Designing a minibinder for a bacterial DNA repair methyltransferase

Our target was the methylated-DNA--[protein]-cysteine S-methyltransferase of Limosilactobacillus gastricus. The site was a stretch of helices and neighboring loops, where nonpolar side chains lay among charged groups and exposed backbone.

Here is the target: MIRTNWQSPLGEITILSDHQFLFGLWFKQANHYGAHYQLDEIALGTTDVADLTINWLTQYFNHQIVDPRLIPVHPVGTPFQMVVWQQLREIPYGQAKTYRELAQTLHSSPRAIGNAVGRNPISIIIPCHRILNVHQQMTGYAGGIARKQFLLELEGIPFKD

And here is the starting binder, 63 residues long: MRKFSKKEQLKMVRRQFEHELKEYDEFVRKNGGKSDDDKKQAEILLILIIKTYIDPLKIIKKQ

Co-folded model of the target and the binder:
Amino acid sequence: MIRTNWQSPLGEITILSDHQFLFGLWFKQANHYGAHYQLDEIALGTTDVADLTINWLTQYFNHQIVDPRLIPVHPVGTPFQMVVWQQLREIPYGQAKTYRELAQTLHSSPRAIGNAVGRNPISIIIPCHRILNVHQQMTGYAGGIARKQFLLELEGIPFKD
Amino acid sequence: MRKFSKKEQLKMVRRQFEHELKEYDEFVRKNGGKSDDDKKQAEILLILIIKTYIDPLKIIKKQ
């Protein structure tokens, strides 16, 4: 595995990849930064996957709708987390879902959904920022509410303060 | 940065779909059959993987 640092419009992003897959994408100092990986023990460098991911992110931050399926993701977590993250991937650019909607689909609770959403290891590409409460409010984001607000505004997703 | 053709994009998406189906097989092997809740989650995961990749129009929306 290789750790790659990239400067985004929202601050530094750490990308964790190998020659086949993207394993992680975190804003520096986000909640659950690095997941279970010991990032300080992973060598700095780049991979073709990291370069592909940076190109995708560059287009995304330039207001382009880019297909996230082009990025070879490999998120690692519990069975429940993986199901929740897969559900997040169904939310199209410019749209939002509620924690309650996901909970109903997955026969769970909004609290359990929120916990799994907050542990998403691949920010933006697995779009956990597209989840709001039933009142269309931002209640949390691993990278901080200011970053969530920016991402929602970039995509044109309405929300309430 | 290089713009991918529609044919190239479909190949990249198909390769990832095949990978996620392989991971699904591992998910079922590791977690399947342990409880009714585990079986339900495995079924939901497969449906979601298929749903993610059955709509090629998500690529076309950029055209």

The structures and outcomes I will describe were all predicted by a structural model, and none was verified by experiment.

The binder began with a short loop lying against the target's L52 and N55. Its first helix ran past target residues P72, H74 and P79, and its second past L106, Q86, E90 and R69. In each round, a script edited the best binder so far, which I will call the parent.

Round 1. E23Q/L45F/L48M was likely a setback. In the parent, E23 on the first helix hydrogen-bonded to target H74, while L45 and L48 on the second covered target V83, Q86 and Q87. The variant could not be placed reliably, so we cannot tell whether removing the charge or reshaping the leucines was responsible. We kept the starting design.

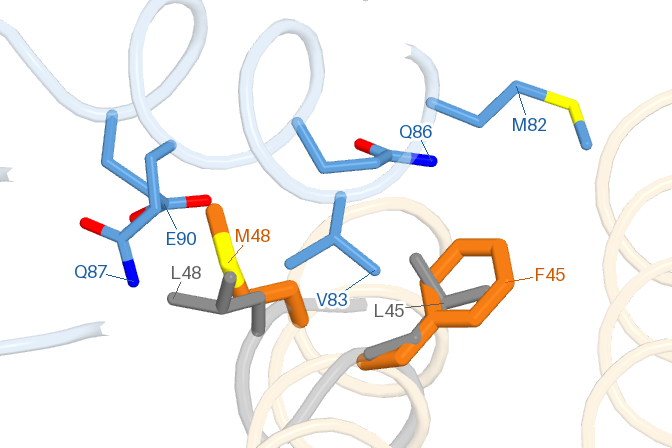
L48M and L45F near target M82, V83, Q86, Q87 and E90, with old side chains in gray, new ones in orange and target residues in blue. Dashes in these pictures mark polar contacts in a single prediction; the discussion ignores those that don't recur across predictions.

Round 2. With F27H/I44R/K62R, predicted affinity fell. Binder F27 had rested on target P79 and binder I44 on target L106, while K62 had no lasting partner. No dependable pose emerged. Making two nonpolar contacts more polar may have been the cost, and the edits were dropped.

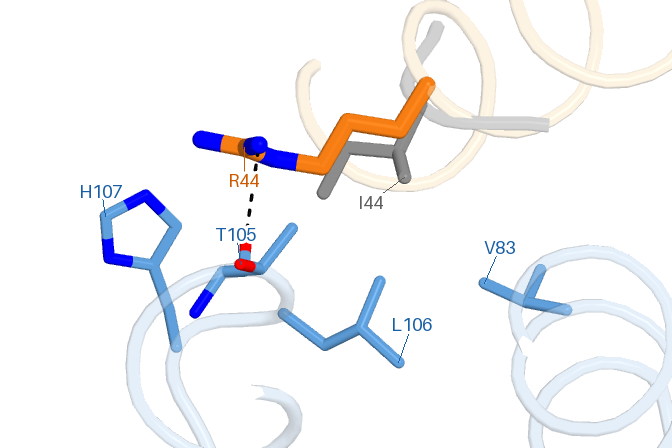
I44R beside target V83, T105, L106 and H107.

Round 3. E23N/I44V/I49F had no clear effect on modelled binding. The binder shifted, and its residue 23 traded target H74 for M82. On the second helix, the smaller V44 still reached target L106, but F49 lost the isoleucine's contact with target Q86. Gains and losses may have cancelled, and the parent stayed.

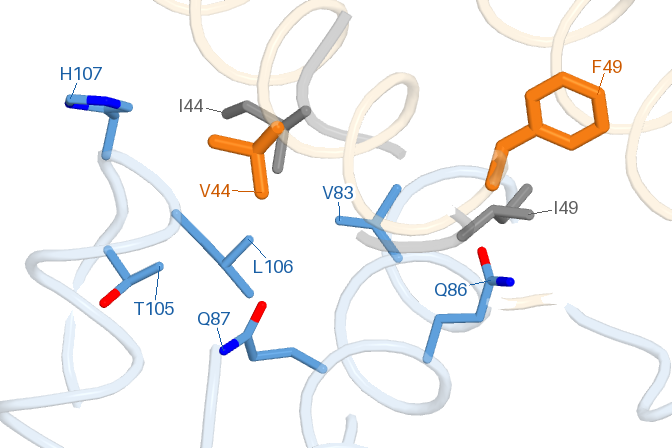
I44V and I49F with target V83, Q86, Q87 and L106.

Round 4. K7E/E23S/D25K was probably a step backward. Of these three first-helix positions, only 23 had a steady partner, target H74. Losing that contact is an incomplete explanation, since round 3 lost it without a net penalty. The two charge reversals could also have mattered, but the variant's placement was too uncertain to say. We discarded it.

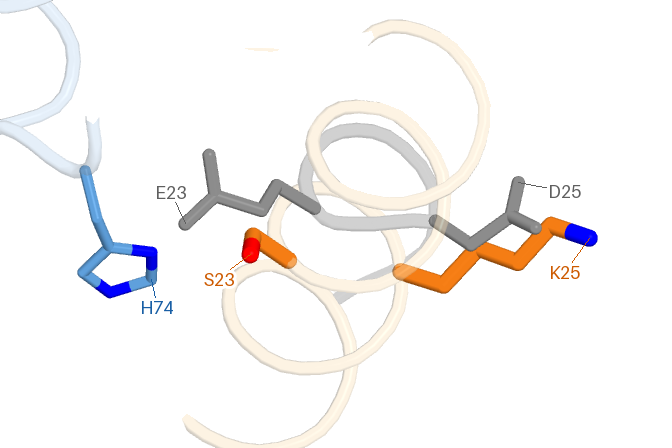
E23S and D25K with target H74.

Round 5. With Q16N alone, computed affinity rose. This first-helix glutamine had lain against target P72 and hydrogen-bonded to the backbone of V73. Asparagine kept the P72 contact and bonded instead to the target backbone at R69 and L70. It carries the same amide on a chain one carbon shorter, which presumably fitted this stretch better. Q16N went into the parent.

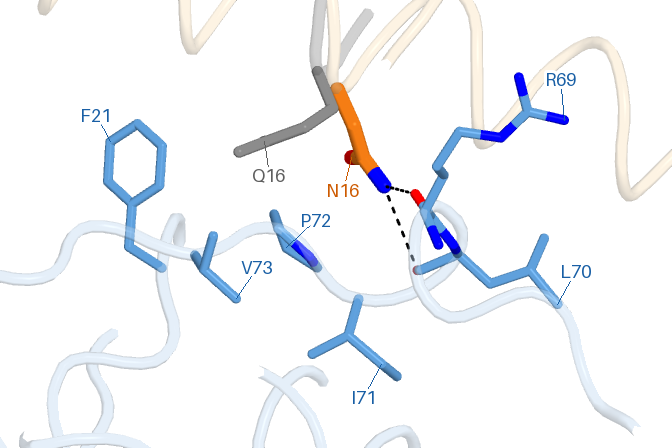
Q16N among target F21 and residues R69 through V73.

Round 6. M1F/N16R/I49E severely impaired predicted binding. In the parent, M1 touched target T58, N16 bonded to the target backbone, and I49 touched target Q86. The model found no convincing arrangement for the variant. Arginine may have been too long for the asparagine's niche, though the other edits could share the blame. None was kept.

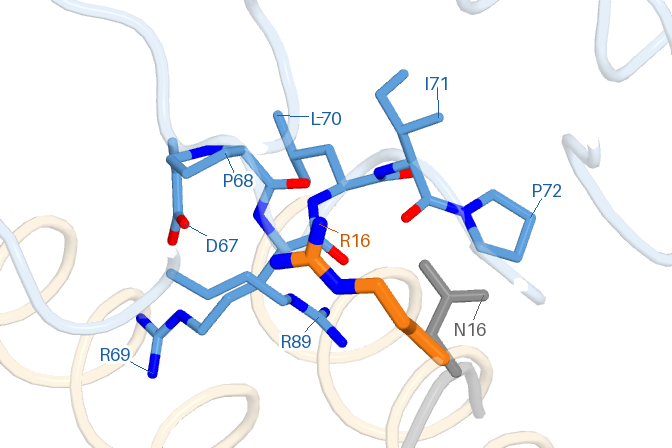
N16R laid onto the parent's pose, near target R69, L70, P72 and R89.

Round 7. R2D/D38Y/P56A was likely an improvement. Binder residue 2 lost a backbone hydrogen bond to target N55, residue 38 left target P79, and A56 only grazed target R69 and L70 in a shifted pose. Those contacts hardly explain a gain. One possibility is that removing a proline steadied the second helix. All three edits were carried forward.

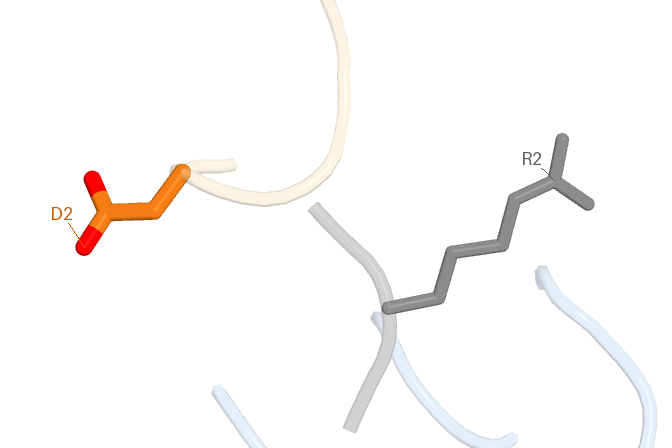
R2D, with the old binder laid onto the new pose and no target residue close enough to draw.

Round 8. With V13I/K40R/I44R, predicted affinity fell sharply. Binder V13 had brushed target L70, while K40 and I44 lay along target T105, L106 and H107. The variant had no trustworthy pose. This was the second loss involving I44R, suggesting that a long, charged side chain suited that patch poorly, although it was not tested alone. The parent stood.

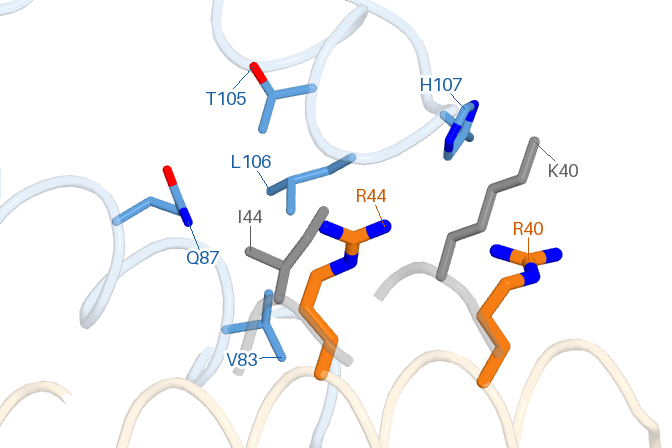
I44R and K40R near target T105, L106 and H107.

Round 9. M12F/N31E/L45F improved modelled binding. On the first helix, F12 reached target L52 as well as P72, and E31 settled more closely on target P79. On the second, F45 added target M82 to the leucine's V83 and Q86. The rings plausibly covered more nonpolar surface, but L45F had also been in the losing set of round 1, so we cannot credit it alone. This became the parent.

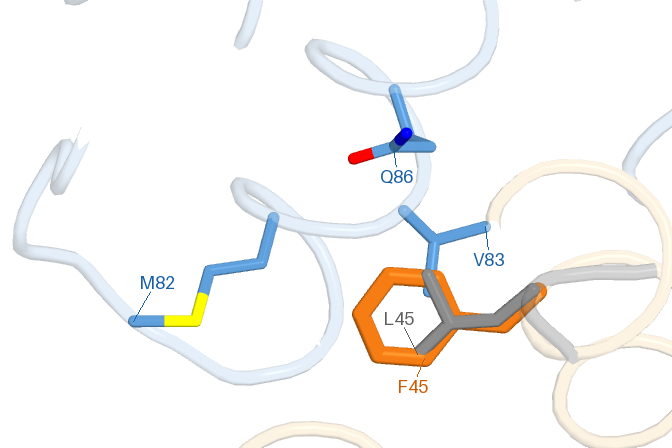
L45F against target M82, V83 and Q86.

Round 10. D2K was likely a step forward. In the binder's opening loop, aspartate had only skimmed target N55. Lysine formed a salt bridge with target D48, and the backbone hydrogen bond to N55 returned. A positive charge appeared to suit this acidic corner of the target better than a negative one, and we kept it.

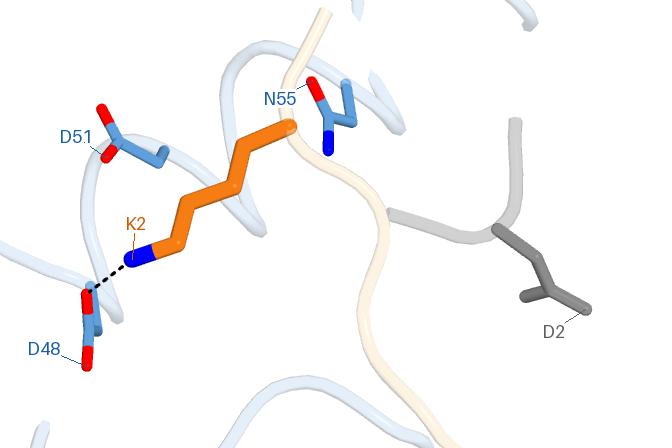
D2K near target D48, D51 and N55, with the old binder laid onto the new pose.

Round 11. With N16D/K30R/I44Y, computed affinity dropped steeply, and the binder took a different pose. Its N16, by now bonded to the backbone of target V73, gave way to an aspartate paired with target R89. Binder residue 44 moved from target T105 and L106 to P79, F80 and V83, and residue 30 lost its faint contact with P79. The new contacts apparently did not make up for the old arrangement, so the parent remained.

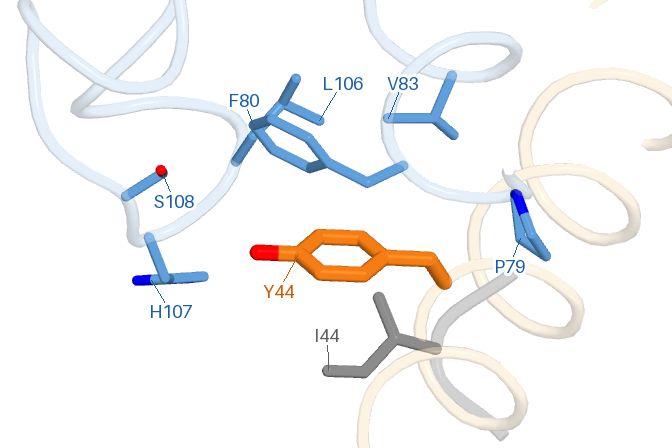
I44Y near target P79, F80, V83 and L106, with the old binder laid onto the new pose.

Round 12. E23P/I49N/K51E greatly weakened predicted binding. Binder K51 had formed a salt bridge with target E90, and glutamate put two negative charges together there. P23 lost the contact with target M82 and may have distorted the first helix, while N49, like isoleucine, only brushed target Q86. Repulsion and the proline were both reasonable suspects. We kept none of these edits.

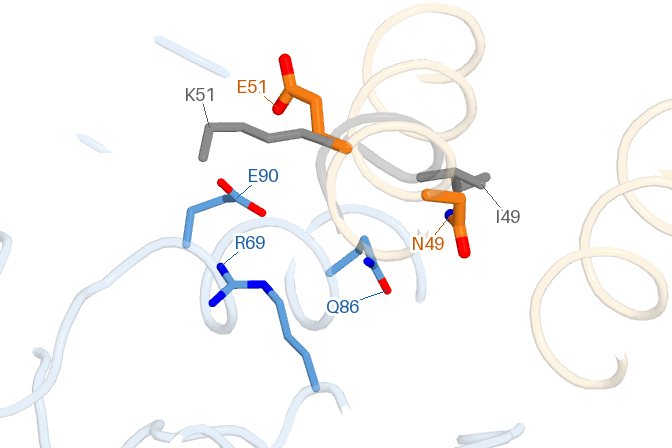
K51E and I49N with target R69, Q86 and E90.

Round 13. F12Y/Q41S/D55K was likely a setback. Binder Y12 kept target P72 but exchanged L52 for V49. On the second helix, the short S41 lost glutamine's contact with target F80 and its hydrogen bond to the L106 backbone. Binder K55 gained a salt bridge with target E90, but faced a like charge in R69, the aspartate's former partner. Any of these could have contributed, and the parent was unchanged.

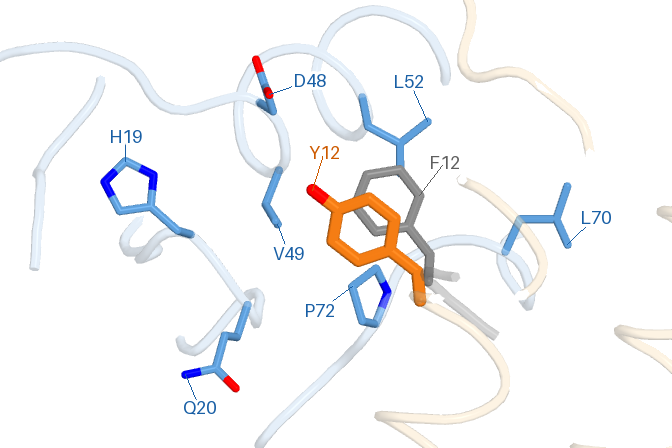
F12Y among target V49, L52, L70 and P72.

Round 14. With R15T/E31Q/K51L, predicted affinity held about steady. Binder T15 still touched target Q20 and F21, without arginine's hydrogen bonds to the target backbone. Binder Q31 left target P79, and L51 gave up the salt bridge with target E90. Either those interactions were worth little, or new contacts from binder F12 offset them. We stayed with the parent.

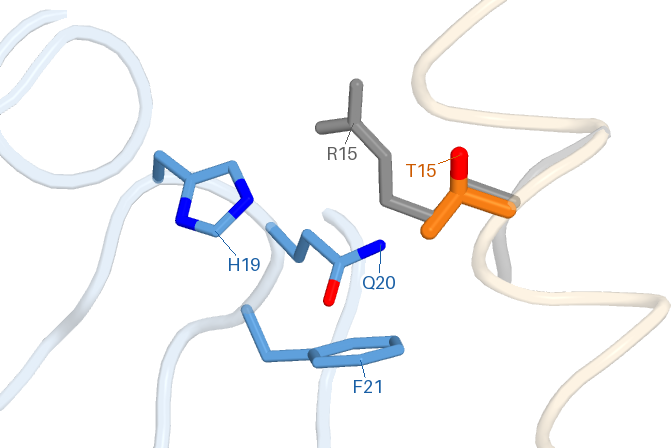
R15T beside target H19, Q20 and F21.

Round 15. T52S made little difference to modelled binding. This second-helix threonine had leaned on target R69 and hydrogen-bonded to Q86, whereas serine hydrogen-bonded to R69. With several polar partners nearby, either small hydroxyl side chain seemed adequate. Threonine was retained.

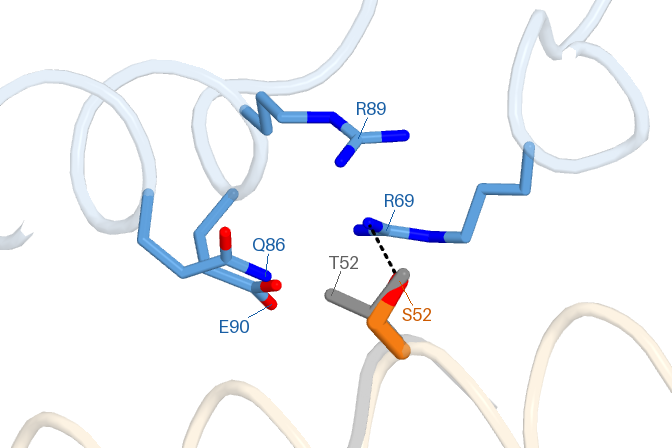
T52S among target R69, Q86, R89 and E90.

Round 16. H19F was likely a wash. On the binder's first helix, histidine and phenylalanine both lay against target F21 and H74. That suggests a flat ring was enough here, with or without histidine's polar nitrogens. The parent kept its histidine.

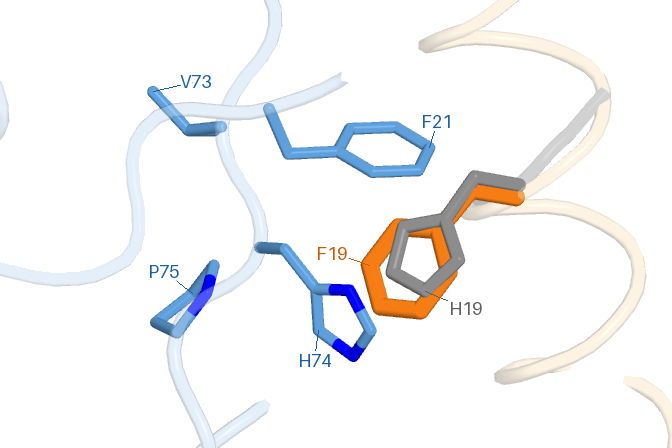
H19F with target F21, V73, H74 and P75.

Round 17. With I44H/L48H/I49N, computed affinity fell a long way. Binder residue 44 left target T105 and L106 to hydrogen-bond with E90. Binder H48 kept only E90 of the leucine's target partners, losing Q86 and Q87, and N49 had no stable contact. Stripping nonpolar side chains from this face of the second helix probably cost more than the new bond returned. We set the variant aside.

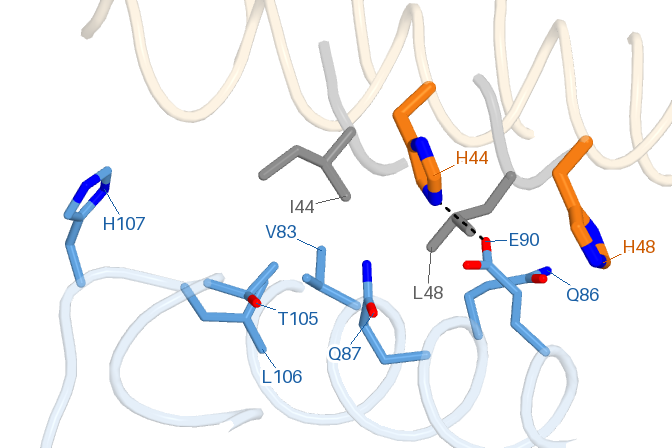
I44H and L48H near target Q86, Q87, E90, T105 and L106.

Round 18. R15A/E20D/I59T strengthened predicted binding. Near the end of the second helix, T59 kept isoleucine's contacts with target D67 and L70 and added a hydrogen bond to D67. The shorter binder D20 lost a bond to target Q86 but held the salt bridge with R89, which binder N16 now reached too. Binder A15 gave up arginine's bonds to the target backbone. The new polar contacts may explain the gain, though no edit was isolated. All three were kept.

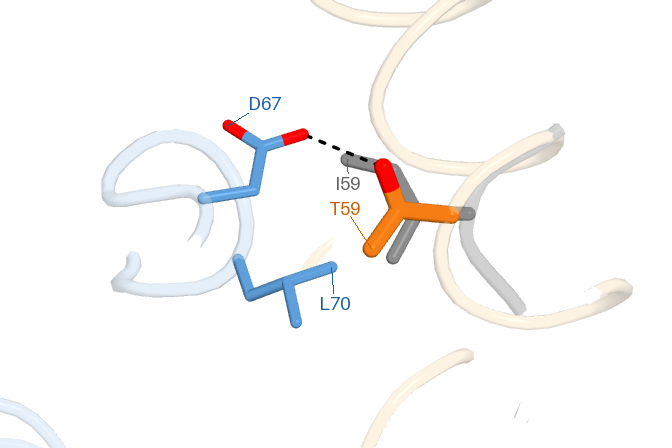
I59T beside target D67 and L70.

Round 19. F4E/N16F/D20S was likely a major setback. Binder F4 had rested on target D48, D51 and L52, an unpromising place for another acid. Binder F16 could not make asparagine's side-chain hydrogen bonds, and S20 had no charge to pair with target R89. With no reliable pose for the variant, these explanations remain inferences. The parent stayed.

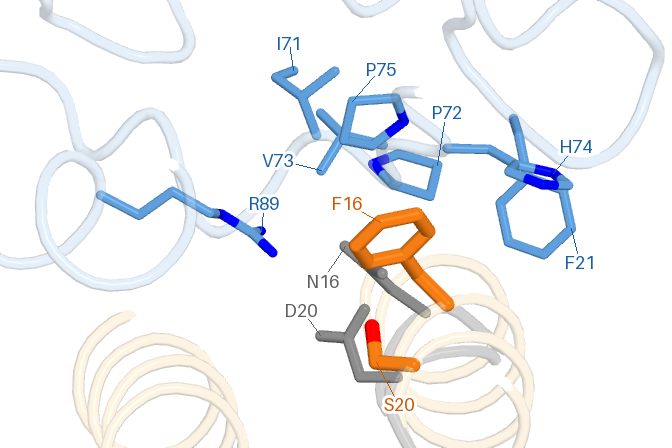
N16F and D20S laid onto the parent's pose, near target P72, V73, H74 and R89.

The best design, then, came from round 18, and it was predicted to bind far better than the start. Relative to that start, it carried R2K/M12F/R15A/Q16N/E20D/N31E/D38Y/L45F/P56A/I59T.

Here is its sequence: MKKFSKKEQLKFVRANFEHDLKEYDEFVRKEGGKSDDYKKQAEIFLILIIKTYIDALKTIKKQ

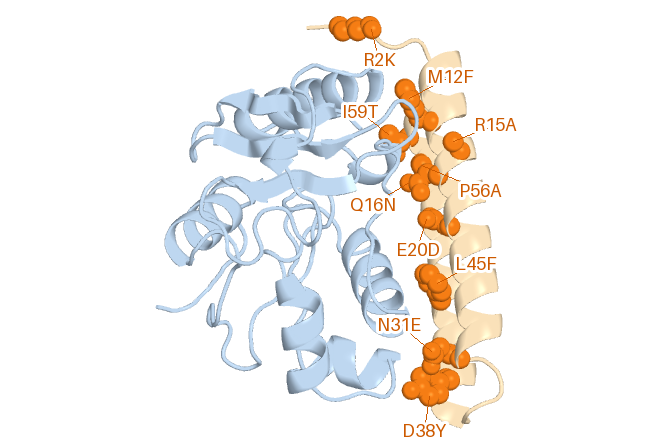
The whole final complex, with the target in pale blue, the binder in pale orange and side chains that differ from the start as orange spheres.

So what does this target want from a binder? The clearest evidence came from single edits. The predictions favored asparagine at binder position 16, a short amide against the target backbone around P72, and lysine over aspartate at position 2, beside target D48. They accepted either ring tried at binder position 19, and either threonine or serine at 52.

The rest is less certain, because it came from combined edits. The favored binders had phenylalanines at 4, 12 and 45, covering the target around L52, P72 and V83. They kept a compact, branched nonpolar residue at 44 against target L106, and leucine at 48. Around this packing, the best binder placed an acid at 20 for target R89, glutamine at 41 for the target's L106 backbone, aspartate at 55 for target R69 and threonine at 59 for target D67. It also had alanine in place of proline at 56, and did without arginine at 15.

With the same caution, the predictions argued against bulky or charged residues at binder position 16, against arginine, tyrosine or histidine at 44, and against proline within the helices. They also disfavored designs with an acid at 4 or 51, where it would face the target's own acids.